The target was an ankyrin repeat domain-containing protein from Halomonas sp. FME63.

Target sequence, possibly a single domain: MTRSYTATDFFQGPQLAMAEAIERNDMEVLRQGAEHGIDLHARGDRQITLMWFALLQENTDAIRTLVELGVH

Starting nanobody, numbered sequentially along the chain: QVQLVESGGGLVQAGGSLRLSCVVSGSISRRYLMGWYRQAPGKQRELVAAILGDGTAIYVDSVKGRFTISKDNAKKTVYLQMNSLKPEDTADYFCNLLSVDLDFQEVWGQGTQVTVSS

Predicted complex (target, then binder):
């Protein structure tokens, strides 16, 4: 049995909205978040980052988008 | 308790190669994700490469074609083969493990310094 993790397991506030965008593969929401100053480097629960969340979701589009937005 | 031990860093001339190793010790979950990050002085730590559970490797654009991430499950080791090194690759390189099944633990190694001289 494979355990699925969701955005609410790790994030809250503006970062939750970004993580939820990763779940639905909505890269425009990620871009708009960066444009409006949302901190895409912030750590959520268990010190996980949006980059690690994208890796956990195996979402290559999100990983690529985060790299394009300068997330390190 | 899980620990990561990096090795393989050093001083190398531009164009050279290094192979980094990250050995996992201690008890780990059945599911985990591992990757390499780097941090140059005064900069934020950035992802370099990651290897997913199915073996899929992901690289940032600046290292594609030059770096290769791989794993040896029997040795509990993740490797980063770094070829055609450039001075801008100079940084501390950190192995990272995210354990998905047990308490959702994130572990970092101590880092290994890579210095690329021109």
């Amino acid at each position: 049995m494979t355990r699925s993790y969701t955005a609410t397991d790790f994030f809250q506030g503006p970062q939750l909205a970004m993580a939820e965008a990763i779940e639905r593969n909505d890269m425009e929401v990620l871009r708009q978040g960066a444009e409006h100053g949302i901190d895409l480097h912030a750590r959520g629960d268990r010190q996980i980052t949006l980059m690690w969340f994208a890796l956990l979701q195996e979402n290559t589009d999100a990983i690529r988008t985060l790299v394009e937005l300068g997330v390190h | 308790q899980v620990q990561l031990v990096e090795s393989g860093g050093g001083l190398v001339q531009a164009g050279g190669s290094l192979r980094l190793s990250c050995v996992v010790s201690g008890s780990i979950s059945r599911r985990y994700l591992m990757g390499w990050y780097r941090q140059a002085p005064g900069k934020q730590r950035e992802l370099v490469a990651a290897i997913l559970g199915d073996g899929t490797a992901i690289y940032v654009d600046s290292v594609k074609g030059r770096f290769t991430i791989s794993k040896d499950n029997a040795k509990k080791t993740v490797y980063l083969q770094m070829n055609s090194l450039k001075p801008e690759d100079t940084a501390d390189y950190f192995c990272n493990l995210l354990s998905v099944d047990l308490d959702f633990q994130e572990v970092w190694g101590q880092g290994t310094q890579v210095t690329v001289s021109s």

All structures and binding outcomes here were computed, not measured.

Round 1 tried I58W/F104Q. The binder's I58, in CDR2, rested against target I63, while F104, in CDR3, lay against target Y5, I48 and L56. The modelled interaction got weaker, and no reliable pose emerged. Putting a polar amide on a hydrophobic patch may have hurt, but the edits were not separated here.

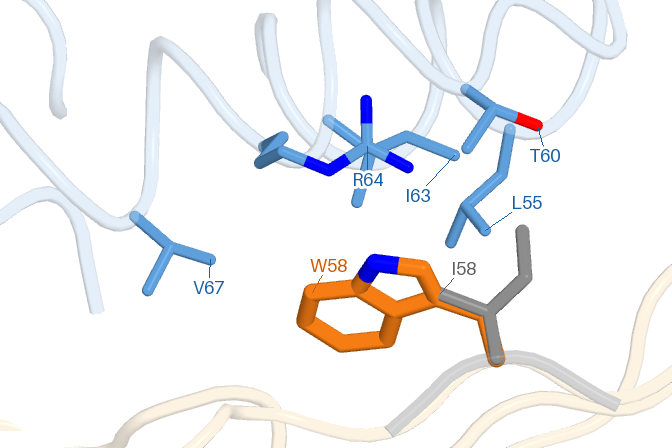
I58W laid onto the parent's pose, with the old side chain gray, the new one orange, and target L55, T60, I63, R64 and V67 blue. Each close-up shows one of several predicted models, with close polar atoms joined by dashes; the description keeps to bonds found in a majority of the models.

Round 2 made R31K/F104K/E106Y in the starting design. R31 in CDR1 grazed target T2, F104 sat on its hydrophobic patch, and E106 in CDR3 formed a salt bridge with target R43. This weakened the modelled interaction and left the pose uncertain. Removing either the phenyl ring or the acidic partner for R43 could have been responsible.

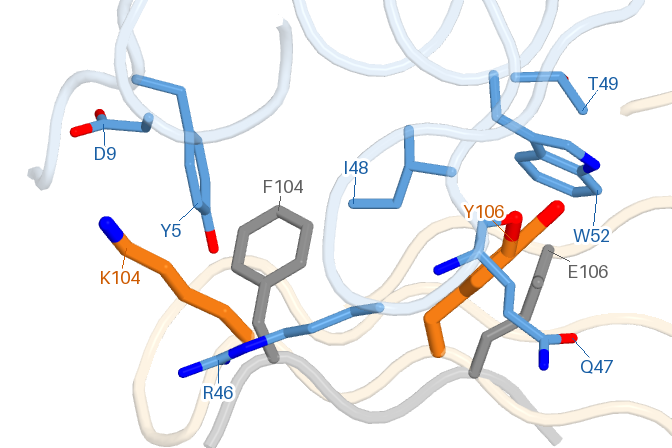
F104K and E106Y near target Y5, R46, I48 and W52.

Round 3 paired R31D with D101M. Binder R31 only brushed target T2, and D101 in CDR3 had no consistent partner. The modelled interaction came out weaker. The variant could not be placed with confidence, and the sparse original contacts did not explain the loss.

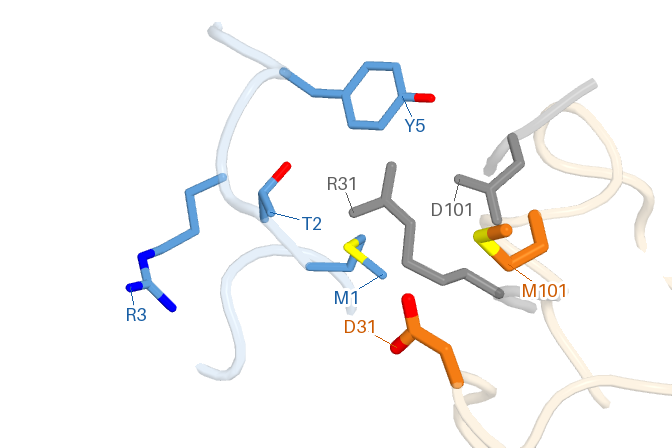
R31D and D101M with target M1, T2, R3 and Y5.

Round 4 shortened two CDR3 side chains with L98G/E106D. L98 had leaned on target W52, and E106 had paired with target R43. The result was a weaker modelled interaction with no dependable pose. Glycine may have sacrificed packing and loosened the loop, while aspartate kept the charge but had less reach.

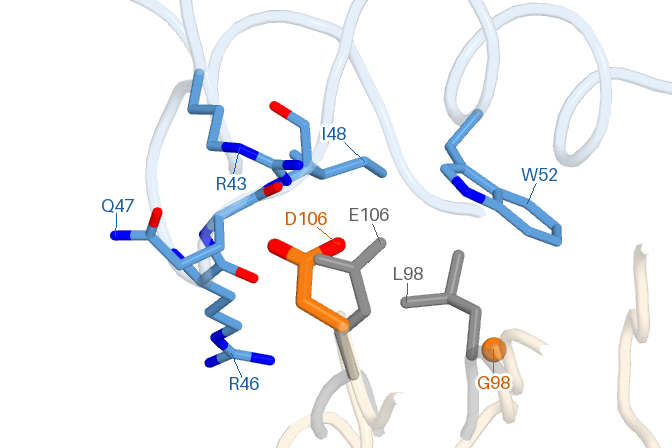
L98G/E106D laid onto the parent's pose, beside target R43, R46, I48 and W52.

In round 5 the edits were D101L/F104Y, at one CDR3 position without a steady contact and another touching target Y5, I48 and L56. The modelled interaction lost strength. Keeping an aromatic ring at 104 was not enough in this pair, though the unsettled pose left the cause open.

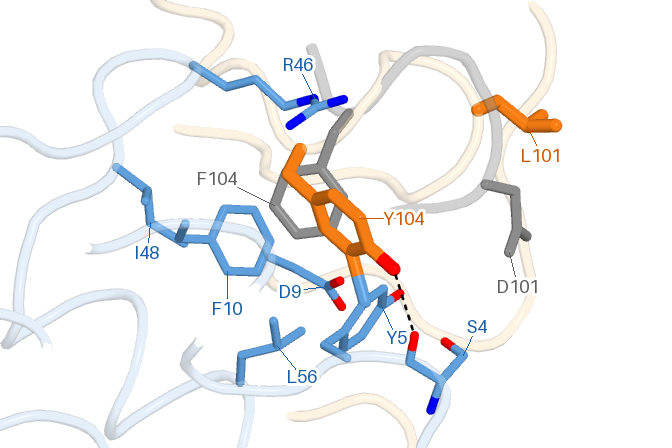
D101L and F104Y with target Y5, F10, I48 and L56.

Round 6 tested I58W alone, enlarging the CDR2 residue that met target I63. The modelled interaction was weaker than the parent's, and the placement was unreliable. The starting arrangement perhaps could not accommodate so large a ring.

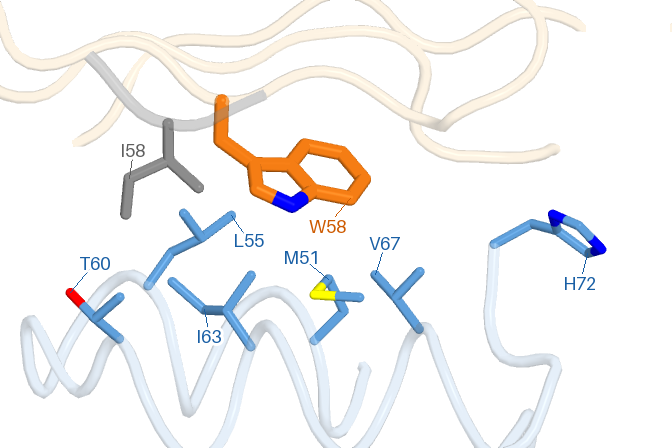
I58W among target M51, L55, T60, I63, V67 and H72.

Round 7, still from the starting design, combined L33N/I58W/L98N. L33 in CDR1 had skimmed target L55, I58 had met target I63, and L98 had rested on target W52. The modelled interaction got stronger, and this became the parent.

The pose shifted. Binder N33 hydrogen-bonded to the backbone of target L55, and N98 to that of target W52 while packing against W52 and L56. Binder W58 spread over the target's helical T60, I63, R64 and V67. Elsewhere, binder Q44 gained a hydrogen bond and packing with target H72, and the backbone of binder D54 bonded to target E58. Since I58W alone had hurt, the asparagines probably favored a register in which the tryptophan fitted, using backbone bonds that leucine side chains cannot make.

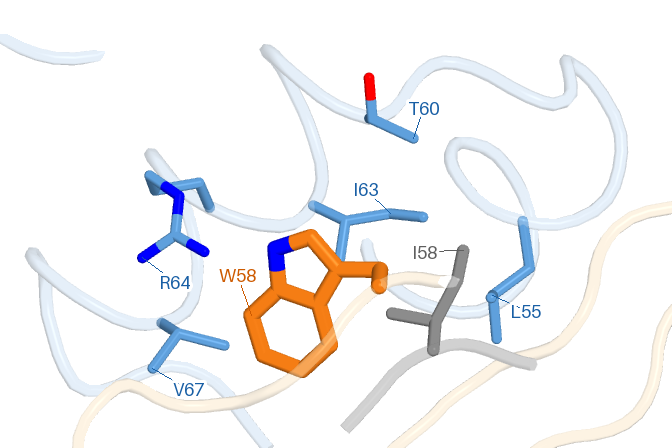
I58W with target L55, T60, I63, R64 and V67.

Round 8 introduced N96R in CDR3, where the asparagine had hardly reached target L55. The edit strengthened the modelled interaction and was kept. R96 lay against target W52, plausibly because arginine's long chain and flat, charged tip suit an aromatic ring. Binder N98 added a bond to the backbone of target L56, and binder L102 settled against target F10 and R46. These gains apparently outweighed losing the D54 bond and binder D103's links to target R3 and R46.

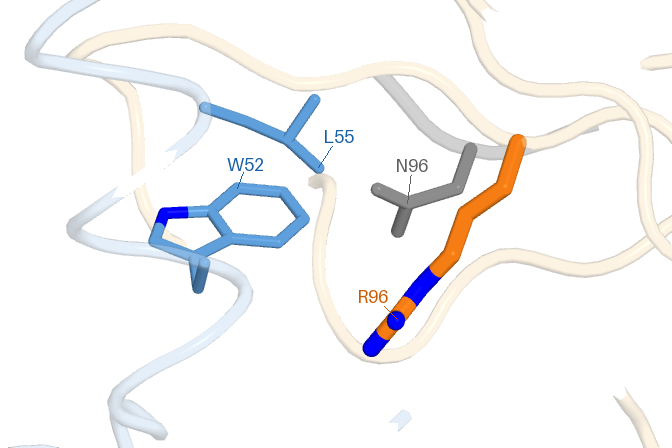
N96R beside target W52 and L55.

Round 9 brought Y59F/L97I. Y59 in CDR2 bonded through its backbone to target R64, and L97 in CDR3 lightly touched target W52. A stronger modelled interaction made this the new parent. Both contacts persisted unchanged, but in the binder's framework E46 now packed against target H72 and the L47 backbone bonded to it. The benefit may have been indirect and could not be assigned to either edit.

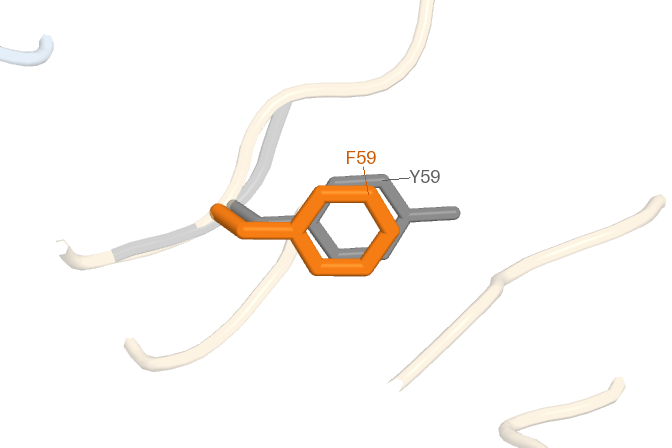
Y59F, with no target residue close enough to draw.

Round 10 made G53N in CDR2, at a glycine just within reach of target E58. The modelled interaction became much weaker. N53 touched E58 just as faintly, so contacts did not explain the drop. The loop may have needed a backbone shape that glycine adopts more easily.

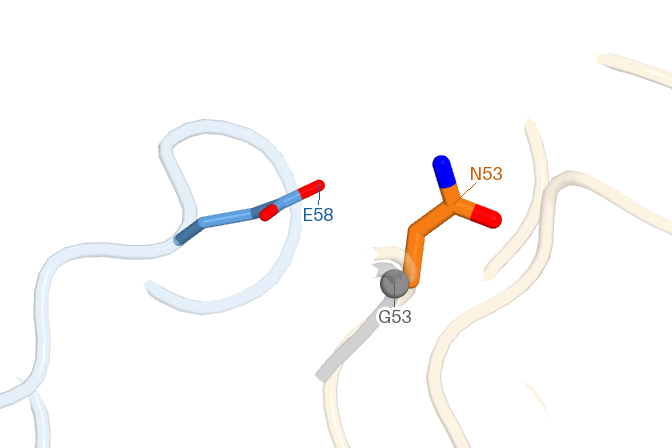
G53N next to target E58.

Round 11 restored two leucines with N33L/N98L. The binder's asparagines had bonded to the target backbone, N33 at L55 and N98 at W52 and L56. The modelled interaction weakened sharply. In a shifted pose, L33 packed against target W52, L55 and L56, and L98 against I48 and W52. Binder R31 lost a salt bridge to target E58, and binder E46 and L47 let go of H72. Hydrophobic contact seemed a poor substitute for the directional bonds that positioned the nanobody.

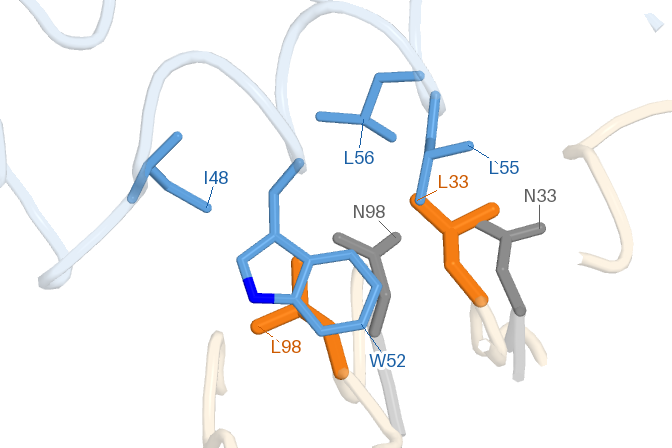
N33L/N98L with the parent laid onto the new pose, near target I48, W52, L55 and L56.

Round 12 applied F104S to the round 9 parent, in which this CDR3 ring only grazed target W52. The modelled interaction grew stronger, and the serine was carried forward. S104 had the same marginal contact, leaving no clear explanation. With the ring no longer on its original patch, a small polar residue may simply have suited the loop better.

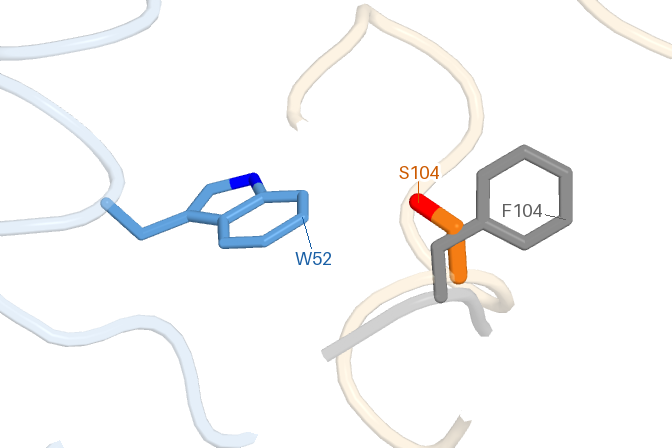
F104S beside target W52.

Round 13 tried L102Y at a CDR3 leucine nestled among target Y5, F10, R46 and W52. The modelled interaction was far weaker. Y102 merely brushed R46, and binder Q105 lost both its bond to the R46 backbone and its packing on W52. The longer, rigid side chain probably did not fit where leucine had.

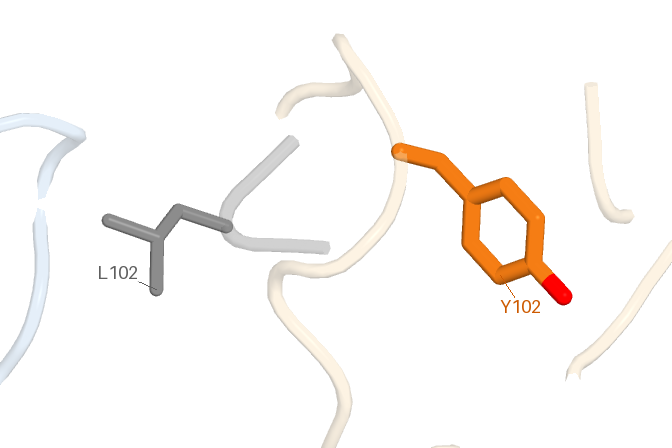
L102Y with the parent laid onto the new pose and no target residue near enough to draw.

Round 14 combined R31F/N33L/G53Y across CDR1 and CDR2. R31 had formed the salt bridge to target E58, N33 had bonded to the backbone of target L55, and G53 had skimmed E58. Together the edits made the modelled interaction much weaker. The binder adopted a different pose, with F31 lacking a steady partner, L33 against target W52 and L55, and Y53 hydrogen-bonded to target T60. Losing the polar anchors, the glycine or both could account for it.

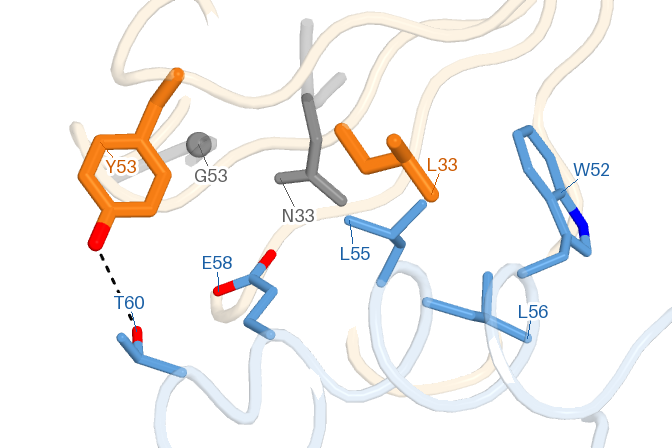
N33L and G53Y with target W52, L55, L56, E58 and T60.

In round 15, L102V/S104A altered the CDR3 leucine held by target Y5, F10, R46 and W52, and the serine at the edge of W52. A large weakening of the modelled interaction followed. A104 packed against target I48 and W52, but V102 kept only a glancing contact with W52. Binder Q105 also lost its bond to target R46, and binder W58 its packing on target T60. Valine was probably too short, although that edit was not tested alone.

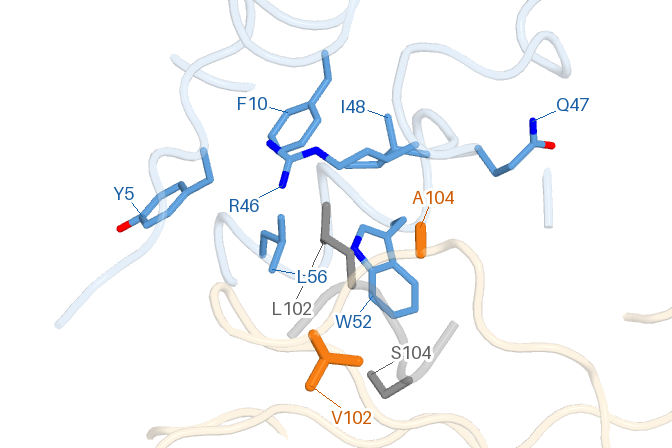
L102V/S104A among target Y5, F10, R46, I48 and W52.

Round 16 made R96M/S104F in CDR3, where R96 lay against target W52 and S104 scarcely met it. The modelled interaction ended up far weaker. F104 reached target R3, Y5, F10, W52 and L56, while M96 only grazed L55. Hydrogen bonds from binder N98 to target L56 and from binder V100 to target Y5 disappeared. Both edits removed residues that had helped individually, so both may have contributed despite the ring's extra contacts.

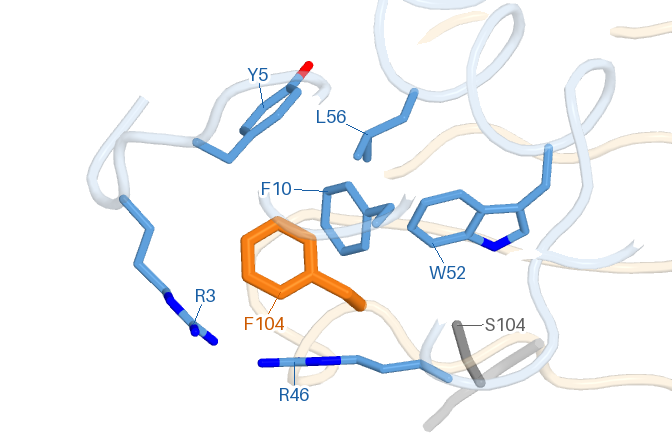
S104F with the parent laid onto the new pose, near target R3, Y5, F10, R46, W52 and L56.

Round 17 added a methyl group with S99T, at a CDR3 serine in light contact with target W52 and L56. The modelled interaction got weaker, so the parent stayed. The T99 backbone bonded to W52, binder Q105 bonded to the backbone of target T49, and binder L102 traded target Y5 for I48. The branched side chain may have nudged L102 out of its preferred seat.

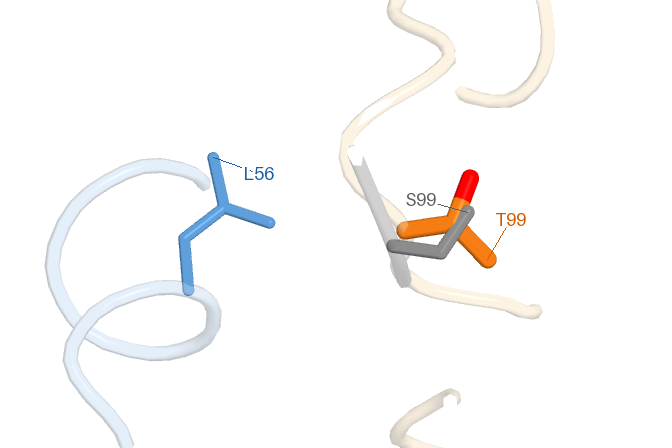
S99T beside target L56.

The best design came from round 12 and carried L33N/I58W/Y59F/N96R/L97I/L98N/F104S. Its modelled interaction was far stronger than the starting design's, and its interface was predicted with confidence.

Final sequence: QVQLVESGGGLVQAGGSLRLSCVVSGSISRRYNMGWYRQAPGKQRELVAAILGDGTAWFVDSVKGRFTISKDNAKKTVYLQMNSLKPEDTADYFCRINSVDLDSQEVWGQGTQVTVSS

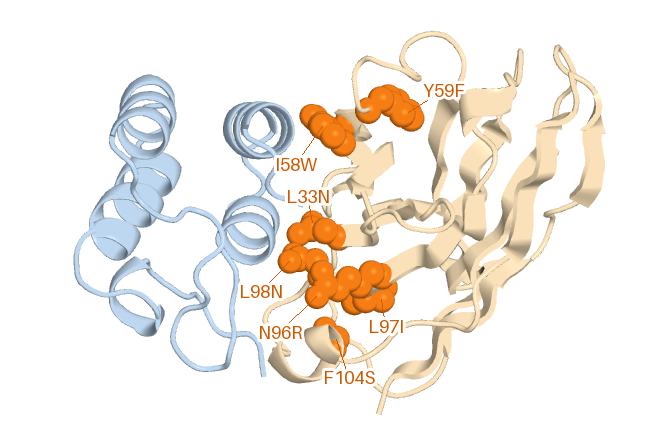
The final complex, with the target pale blue, the binder pale orange and side chains that differ from the start as orange spheres.

The predictions favored a binder that hydrogen-bonded to the target's helical backbone at W52, L55 and L56, using small amides at binder positions 33 and 98. With those present, tryptophan at 58 could cover the target surface from T60 to V67. In CDR3 they favored arginine at 96 against target W52, leucine at 102 among target Y5, F10, R46 and W52, and serines at 99 and 104. Binder R31 and D103 supplied salt bridges to target E58 and R46, and the framework engaged target H72 once F59 and I97 arrived together.

The changes to avoid, as modelled, were returning both asparagines to leucine, adding W58 on its own, replacing G53, branching position 99, and making 102 larger or probably smaller. Extra hydrophobic contact did not pay when it came at the cost of hydrogen bonds to the target's backbone.